The target is a bacterial HD domain-containing protein.

Target sequence: MAIQERIPLLEQILDQWQGTIGSQYQPYKNHVYRVVNFCLILHQSTQDDQEKFVIAGCFHDIGIWTDNTVDYLEPSIEVAKKYLQDNGKEQWSKEIELMIDQHHKIRRYPDSKYPLVEVFRKADWIDVSMGIRSFDLSKNDIQKVLDTFPNLGFHKNLLNLGKTELLAHRRNPLPMIKW

Starting minibinder sequence: MSDFFSDKTIRKMLKTAKRMAENMKKRGKDEEAADEALEDIDHIERAMSSSSSSSETEDLFFFAFFLFLRLQFR

In silico complex, binder last:
């Protein structure tokens, strides 16, 4: 299995957002590389499929920094749609929107019209689980991707953001945990 | 920050997540997602038993926390 260690489109997109993402730029880029590589292992991809995975990957969490919020799906979708419009790819807007909107869901996305949506959802779940949820991938393939693109504290940073948001709004979805 | 990442805290989250997934199955909705979540919980619990570093525990906490939130707000 060949890991895609450098993807020019991925670099081009994220380079434009380096200032916005700030200190989490490299951790986020590593996360995007891991997710995209999981997609490519899960799915025999055309060139268009690969481009869609890269676009969805680059933008799916971007709302954290563009809108400084943990409620980032809608801002991420809006930034992705503008990118697609600016690059003549509006025909992909619905598919990319679904990839971003559905990637956190625990339920499977069964629609055969947009098969990349479920692939992307699985890839993100593999990453957030550190490979505990492996779907159709071998543990060896997962470990190679994780070793190539270290976490660099990305998950810890997201966890801290989630904790801060819950404390600021005095909402506790985990009533057995004392803040 | 220290108590948030503790083994005790992770186990409390997992116990609640397990109850949520079992209730999903009882209601007959999203049974496949509930079964996958229960399997994830078992894997996390086993990984916690073999974990030897605080870094590994923090990663398991992140997955447990993410899984709990997805069950809560599905």
């Amino acid at each position: 299995m060949a890991i895609q260690e450098r993807i020019p489109l991925l670099e081009q997109i994220l380079d434009q957002w380096q200032g916005t993402i700030g200190s989490q730029y490299q951790p986020y880029k590593n996360h995007v590389y891991r997710v995209v590589n999981f997609c490519l292992i899960l799915h025999q991809s055309t060139q268009d499929d690969q481009e869609k995975f890269v676009i969805a990957g680059c933008f799916h969490d971007i709302g954290i920094w563009t809108d400084n919020t943990v409620d980032y799906l809608e801002p991420s979708i809006e930034v992705a749609k503008k990118y697609l419009q600016d690059n003549g790819k509006e025909q992909w807007s619905k598919e990319i929107e679904l990839m971003i909107d559905q990637h956190h869901k625990i339920r499977r996305y069964p629609d055969s019209k947009y098969p990349l949506v479920e692939v992307f959802r699985k890839a993100d779940w593999i990453d957030v689980s550190m490979g505990i949820r492996s779907f159709d991938l071998s543990k060896n393939d997962i470990q190679k991707v994780l070793d190539t693109f270290p976490n660099l504290g990305f998950h810890k940073n997201l966890l801290n953001l989630g904790k801060t948001e819950l404390l600021a709004h005095r909402r506790n979805p985990l009533p057995m945990i004392k803040w | 920050m220290s108590d948030f990442f503790s083994d005790k805290t992770i186990r409390k989250m997992l116990k609640t997540a397990k109850r949520m997934a079992e209730n999903m199955k009882k209601r007959g909705k999203d049974e496949e997602a509930a079964d996958e979540a229960l399997e994830d919980i078992d894997h996390i619990e086993r990984a916690m038993s073999s974990s030897s570093s605080s870094s590994e525990t923090e990663d398991l906490f992140f997955f447990a926390f993410f899984l709990f939130l997805r069950l809560q707000f599905r």

Every structure and every effect on binding described here comes from a computational prediction, and none has been measured.

## Round 1: D59N

D59, in helix 3 of the binder, rests against the target's M130. When you put D59N into the binder, predicted affinity rises sharply, and this variant becomes the current lead.

N59 keeps the M130 contact. Binder L60 now meets target I132, and binder F4 trades target K163 for I177. A neutral amide probably costs less than a carboxylate to shield from water beside a nonpolar methionine.

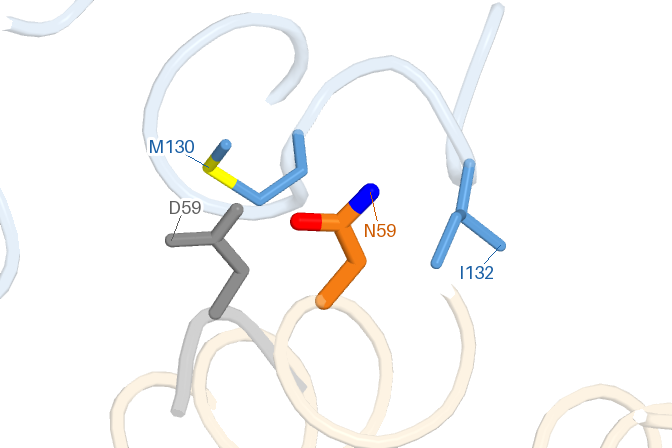
D59N near target M130 and I132, with the old side chain in gray, the new one in orange and target residues in blue. Dashes in these pictures mark polar contacts in a single prediction; the text counts only contacts that most of the models share.

## Round 2: F5M/F62Y/F63L

Binder F5, in a loop, has no stable partner. In helix 3, F62 touches target M130, H155, K156 and L159, while F63 touches target W125, S129, I132 and R133. The modelled grip of the F5M/F62Y/F63L variant loosens drastically, and the lead stands.

The variant cannot be placed reliably on the target. An added hydroxyl at 62 or the missing ring at 63 could disturb the packing, but the three substitutions cannot be judged separately.

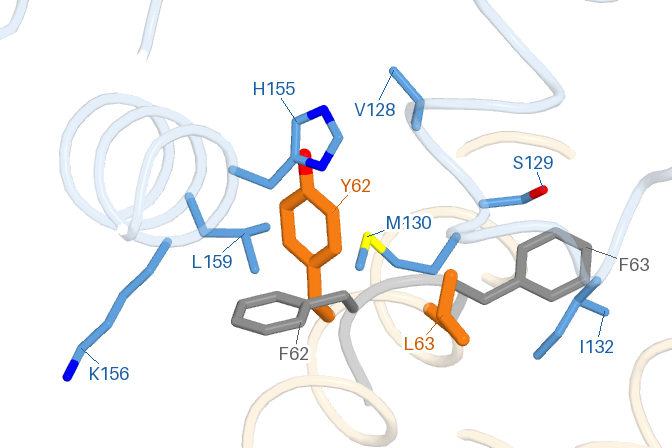
F62Y and F63L among target residues including M130, I132, H155 and L159.

## Round 3: L69Y

L69, in binder helix 3, lies against G162 and L166 of a target helix. Taken alone, the L69Y variant is expected to bind far less tightly than the current lead, so it is dropped.

Y69 only grazes target E165, and the binder shifts, with its K12 and M13 leaving target M176 and L174. Glycine leaves a shallow hollow on a helix surface, which plausibly accepts leucine but not the longer, rigid tyrosine.

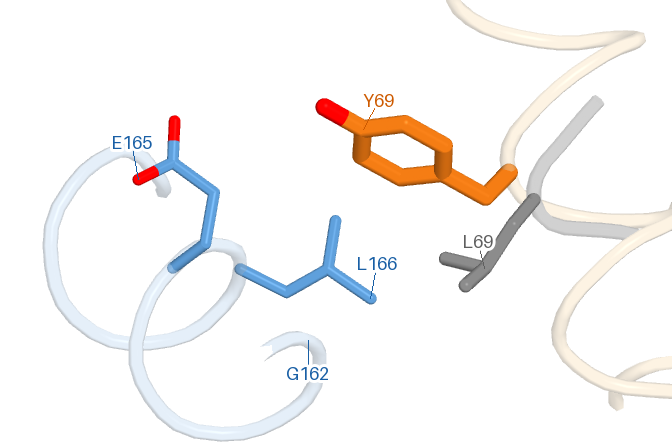
L69Y beside target G162, E165 and L166.

## Round 4: N59S/F63N/F65L

Binder N59 touches target M130, F63 covers the target patch around W125 and I132, and F65 reaches target L159, G162, L166, L174, I177 and W179. The N59S/F63N/F65L change seems to hurt predicted binding badly and is not kept.

No dependable binding arrangement emerges. Removing two aromatic rings likely strips away much of the hydrophobic contact surface, though the share of each substitution is unknown.

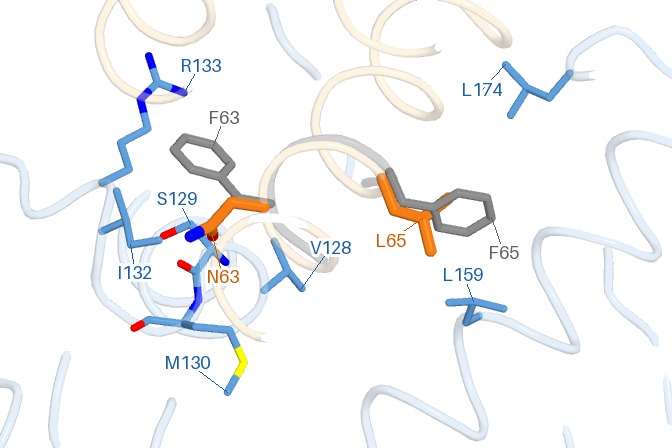
F65L and F63N, with the variant laid onto the earlier design's pose, near target S129, I132, L159 and L174.

## Round 5: F63I

This substitution affects only binder F63, whose ring sits against target W125, S129, I132 and R133. Bottom line on F63I: much poorer predicted binding, and no change of lead.

The modelled complex is too uncertain to read for contacts. Since isoleucine is also nonpolar, hydrophobicity alone appears insufficient here. A short, branched side chain probably cannot span the surface that a flat ring covers.

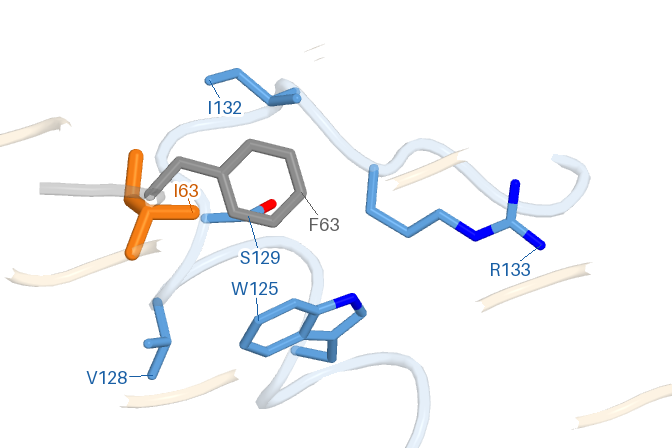
F63I with target W125, V128, S129, I132 and R133.

## Round 6: M13L/E36K/R70D

Binder M13 in helix 1 touches target L174, and E36 in helix 2 forms a salt bridge with target R133. R70 in helix 3 pairs with target D124 and lies along H104, W125 and V128. Basically, M13L/E36K/R70D pushes computed binding far downward, and the set is discarded.

The binder finds no convincing position. Both charge reversals would put like charges together where there were salt bridges, a reasonable explanation, although neither is tested alone.

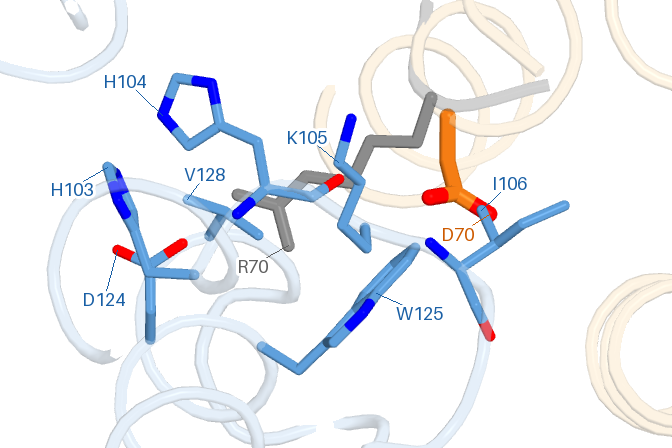
R70D, with the variant laid onto the earlier design's pose, near target H104, D124, W125 and V128.

## Round 7: L67M

L67, in binder helix 3, has target W125 as its partner. When you put L67M into the binder, predicted affinity falls steeply, so leucine stays.

There is no trustworthy pose, and contacts do not explain so large an effect from so mild a substitution. Possibly the branched leucine supports the tryptophan ring better than flexible methionine does.

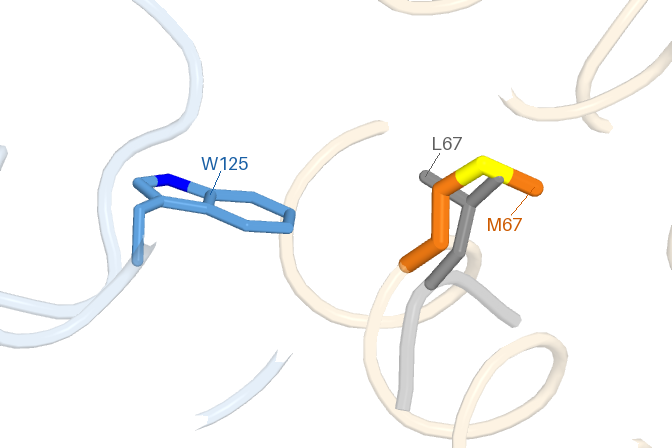
L67M next to target W125.

## Round 8: T9N/E32D/Q72R

Binder T9 in helix 1 brushes target M176 and I177, E32 in helix 2 forms a salt bridge with target R108, and Q72 in helix 3 skims target L166 and R170. The modelled grip of the T9N/E32D/Q72R variant tightens. All three substitutions join D59N in the current lead.

N9 settles against target I177, while D32 and R72 make only glancing contact with target R107 and P173, respectively. Binder K12 gains a hydrogen bond to the backbone of target M176, and binder E36 and E39 lean on target R108 and R133. The benefit may come from these adjustments around the rim of the interface, but no single substitution can be credited.

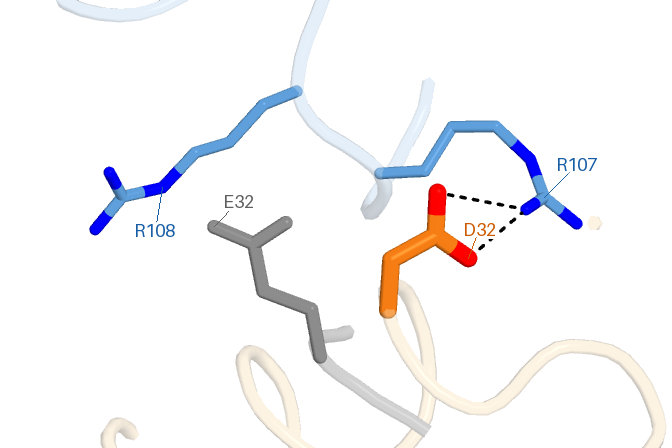
E32D beside target R107 and R108.

## Round 9: A33D/F61M/R74E

Binder A33 in helix 2 touches target R107, F61 in helix 3 touches target L159, and the terminal R74 just reaches target I106. Taken as a whole, the A33D/F61M/R74E variant is predicted to bind far less tightly than the current lead and is set aside.

D33 and E74 form salt bridges with target R108 and R107, respectively, plus hydrogen bonds to that loop's backbone. However, the binder moves: M61 hardly reaches target L159, and binder K12 and M13 lose their packing against target M176 and I177. The new polar contacts may be bought at the cost of more valuable hydrophobic ones.

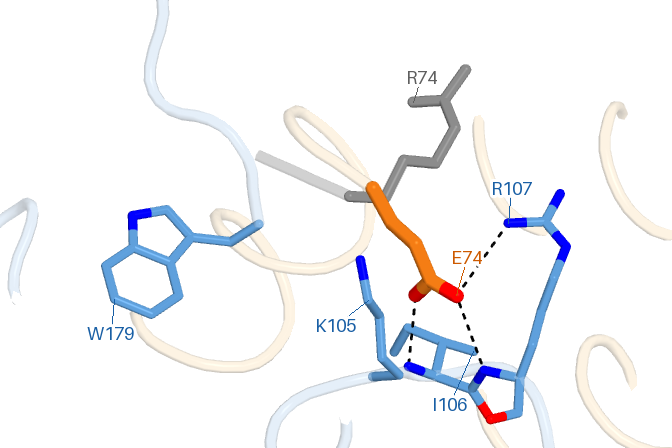
R74E with target K105, I106, R107 and W179.

## Round 10: D40Q

D40, in binder helix 2, lies against target W125 and R133, with a hydrogen bond to the first and a salt bridge to the second. The D40Q change seems to do essentially nothing to predicted binding, so the lead keeps D40.

Q40 hydrogen-bonds to target R133 and leaves W125. Binder R70 gains packing against target I106 and V128, while binder E36 and E39 lose theirs against target R108 and R133. These shifts may cancel, and a negative charge at 40 looks dispensable.

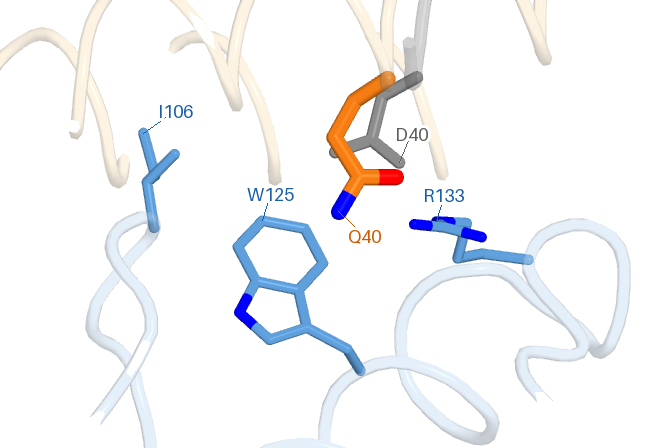
D40Q near target I106, W125 and R133.

## Round 11: F62K

Binder F62 lies across target M130, H155, K156 and L159. Bottom line on F62K: computed binding is about the same, and the substitution is not carried forward.

K62 retains all those partners except K156, which now forms a salt bridge with binder E58. The hydrocarbon stem of lysine can probably stand in for the ring while its charged tip stays in water.

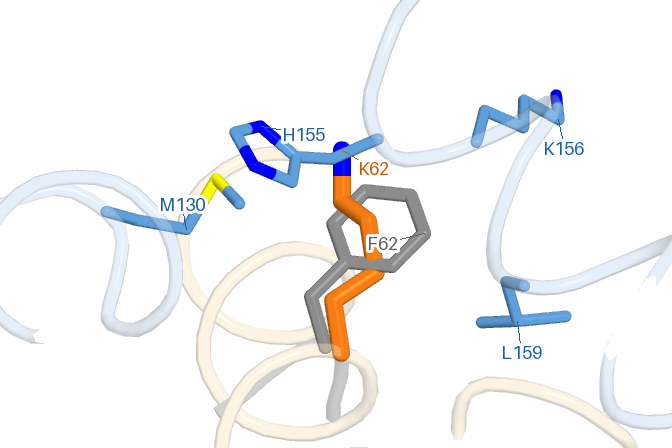
F62K among target M130, H155, K156 and L159.

## Round 12: R70Y

Binder R70 rests on target H104 and W125, hydrogen-bonds to the H104 backbone and forms a salt bridge with D124. Basically, R70Y pushes predicted binding a long way downward, and arginine stays.

The variant has no well-defined placement. Tyrosine offers packing surface but no positive charge for target D124. The loss of that pairing is a likely cause, and would also fit round 6, where R70D is among the substitutions.

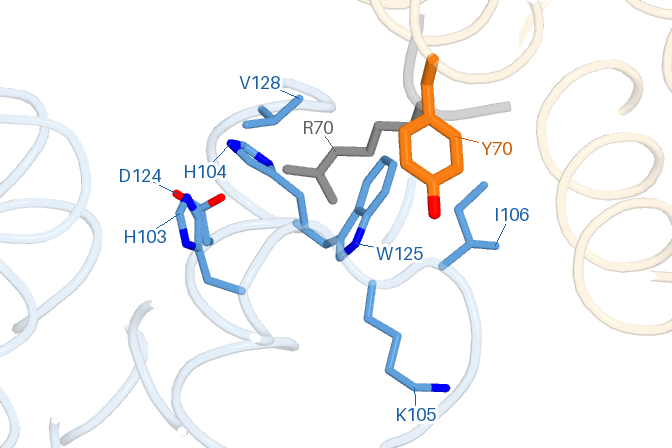
R70Y among target residues including H104, I106, D124 and W125.

## Round 13: M13V/F65E/F68Y

Binder M13 touches target L174 and I177. In helix 3, F65 touches target L159, G162, L166 and W179, and F68 touches target L166, P173 and L174. When you put M13V/F65E/F68Y into the binder, expected affinity falls heavily, leaving the lead as it is.

V13 and Y68 move to target P175, with Y68 also on M176. E65 touches target L159 and M176 and hydrogen-bonds to the I177 backbone, but gives up G162, L166 and W179. A carboxylate probably suits this nonpolar patch poorly, although the other two substitutions may contribute.

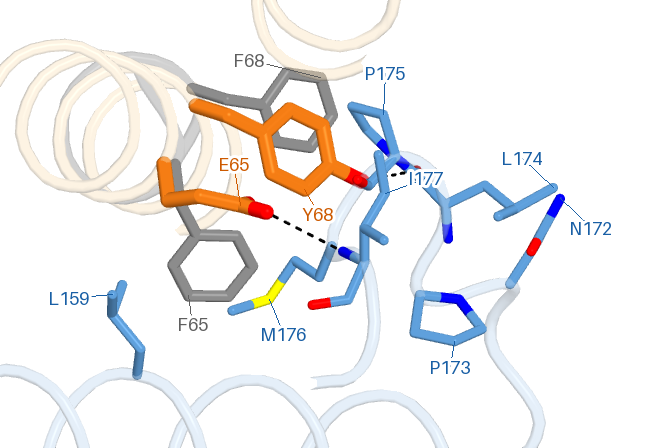
F65E and F68Y with target L159 and the stretch from N172 to I177.

## Round 14: D30I/N59K/F63L

Binder D30, in a loop, forms a salt bridge with target R107. N59 sits on target M130, and F63 on target W125, S129, I132 and R133. The predicted grip of the D30I/N59K/F63L variant loosens greatly, and it is not adopted.

I30 touches target R107 without the charge pairing, K59 stays on M130, and L63 reaches only S129 and I132. Binder R70 also loses its salt bridge to target D124. The reduced coverage at 63 fits the need for a ring suggested by round 5, but the altered charges at 30 and 59 could matter too.

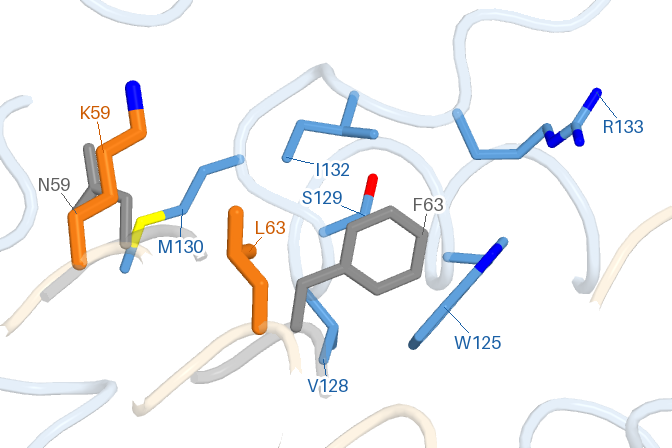
F63L and N59K near target W125, S129, M130, I132 and R133.

## Round 15: K12W

K12, in binder helix 1, lies against target M176 and hydrogen-bonds to its backbone. Taken alone, the K12W variant is expected to bind about as tightly as the current lead, which keeps K12.

W12 still touches target M176 but lacks the hydrogen bond. Either that bond contributes little or the larger nonpolar surface makes up for it.

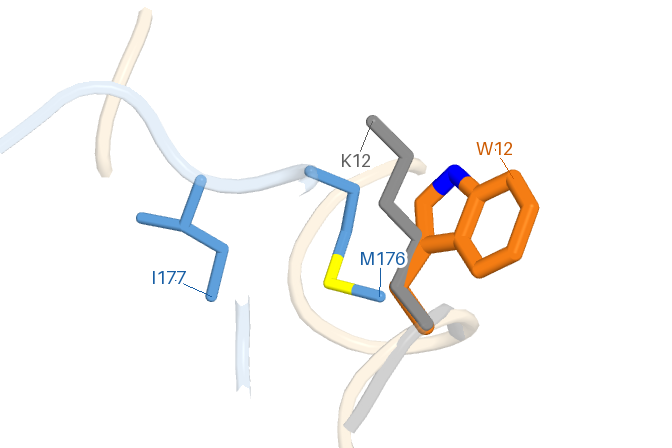
K12W beside target M176 and I177.

## Round 16: F65Q

Binder F65 occupies the patch formed by target L159, G162, L166 and W179. The F65Q change seems to hurt modelled binding, so phenylalanine is retained.

Q65 keeps only target L159. Gains elsewhere, such as binder M24 and A33 against target I106, apparently do not compensate. This single substitution supports the reading of round 13 that the patch prefers a large nonpolar side chain.

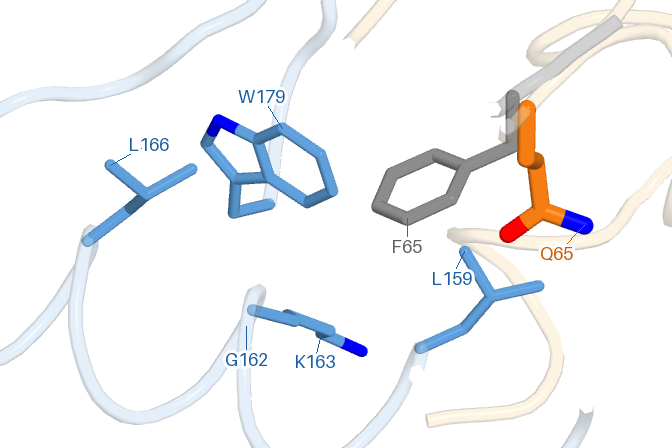
F65Q with target L159, G162, K163, L166 and W179.

## Round 17: D40N

Binder D40 still has its hydrogen bond to target W125 and its salt bridge to R133. Bottom line on D40N: improved predicted binding, and the variant becomes the current lead.

N40 hydrogen-bonds to target R133, which gains a salt bridge with binder E39. Binder R70 adds packing against target I106 and V128, but that also happens with D40Q, so it is unlikely to explain the gain alone. The shorter amide may hold R133 where the neighboring E39 can pair with it, whereas the Q40 variant loses that contact.

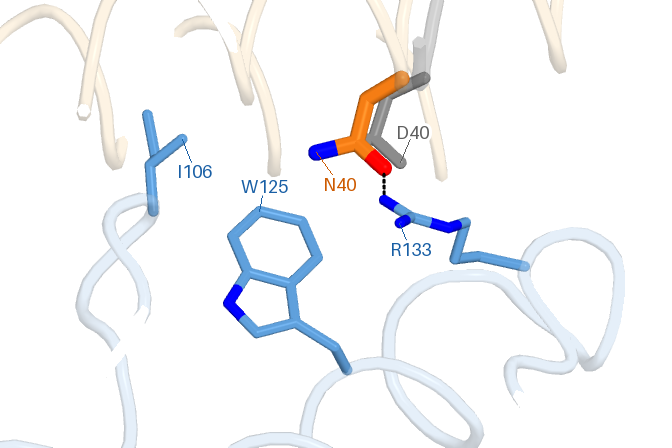
D40N near target I106, W125 and R133.

## The final design

The best design overall is the round 17 variant, which carries T9N/E32D/D40N/D59N/Q72R. It is predicted to bind far better than the starting design, and its interface is modelled with confidence.

Final sequence: MSDFFSDKNIRKMLKTAKRMAENMKKRGKDEDAADEALENIDHIERAMSSSSSSSETENLFFFAFFLFLRLRFR

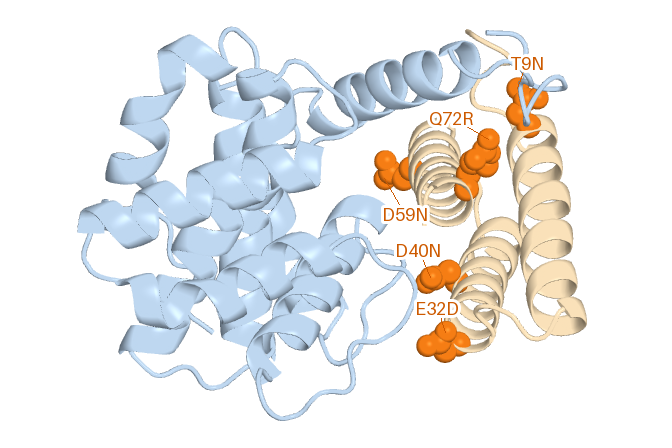
The whole final complex, with the target in pale blue, the binder in pale orange and the side chains that differ from the start as orange spheres.

## What this target wants from a binder

The predictions favor a hydrophobic helix 3 with closely fitted side chains. Single substitutions support phenylalanine at binder position 63 against target W125 and I132, and at 65 against target L159, L166 and W179. They also support leucine at 67 against target W125, leucine at 69 over target G162, and arginine at 70 paired with target D124. Binder F66 and F68 extend this surface, though neither is tested alone.

Around that core, the predictions favor asparagine over aspartate at binder positions 59, beside target M130, and 40, beside target R133. Acidic binder residues at 30, 32, 36 and 39 face target R107, R108 and R133 in the final model, while helix 1 rests on the target loop containing L174, M176 and I177. Binder positions 12 and 62 look more tolerant, accepting tryptophan and lysine, respectively, with little predicted change.

The predictions argue against shrinking the ring at 63, making 65 polar, putting tyrosine at 69 or removing the positive charge at 70. Even a conservative exchange in the core, such as L67M, can be costly, and extra salt bridges at the edge appear not to help when the binder shifts away from its hydrophobic contacts.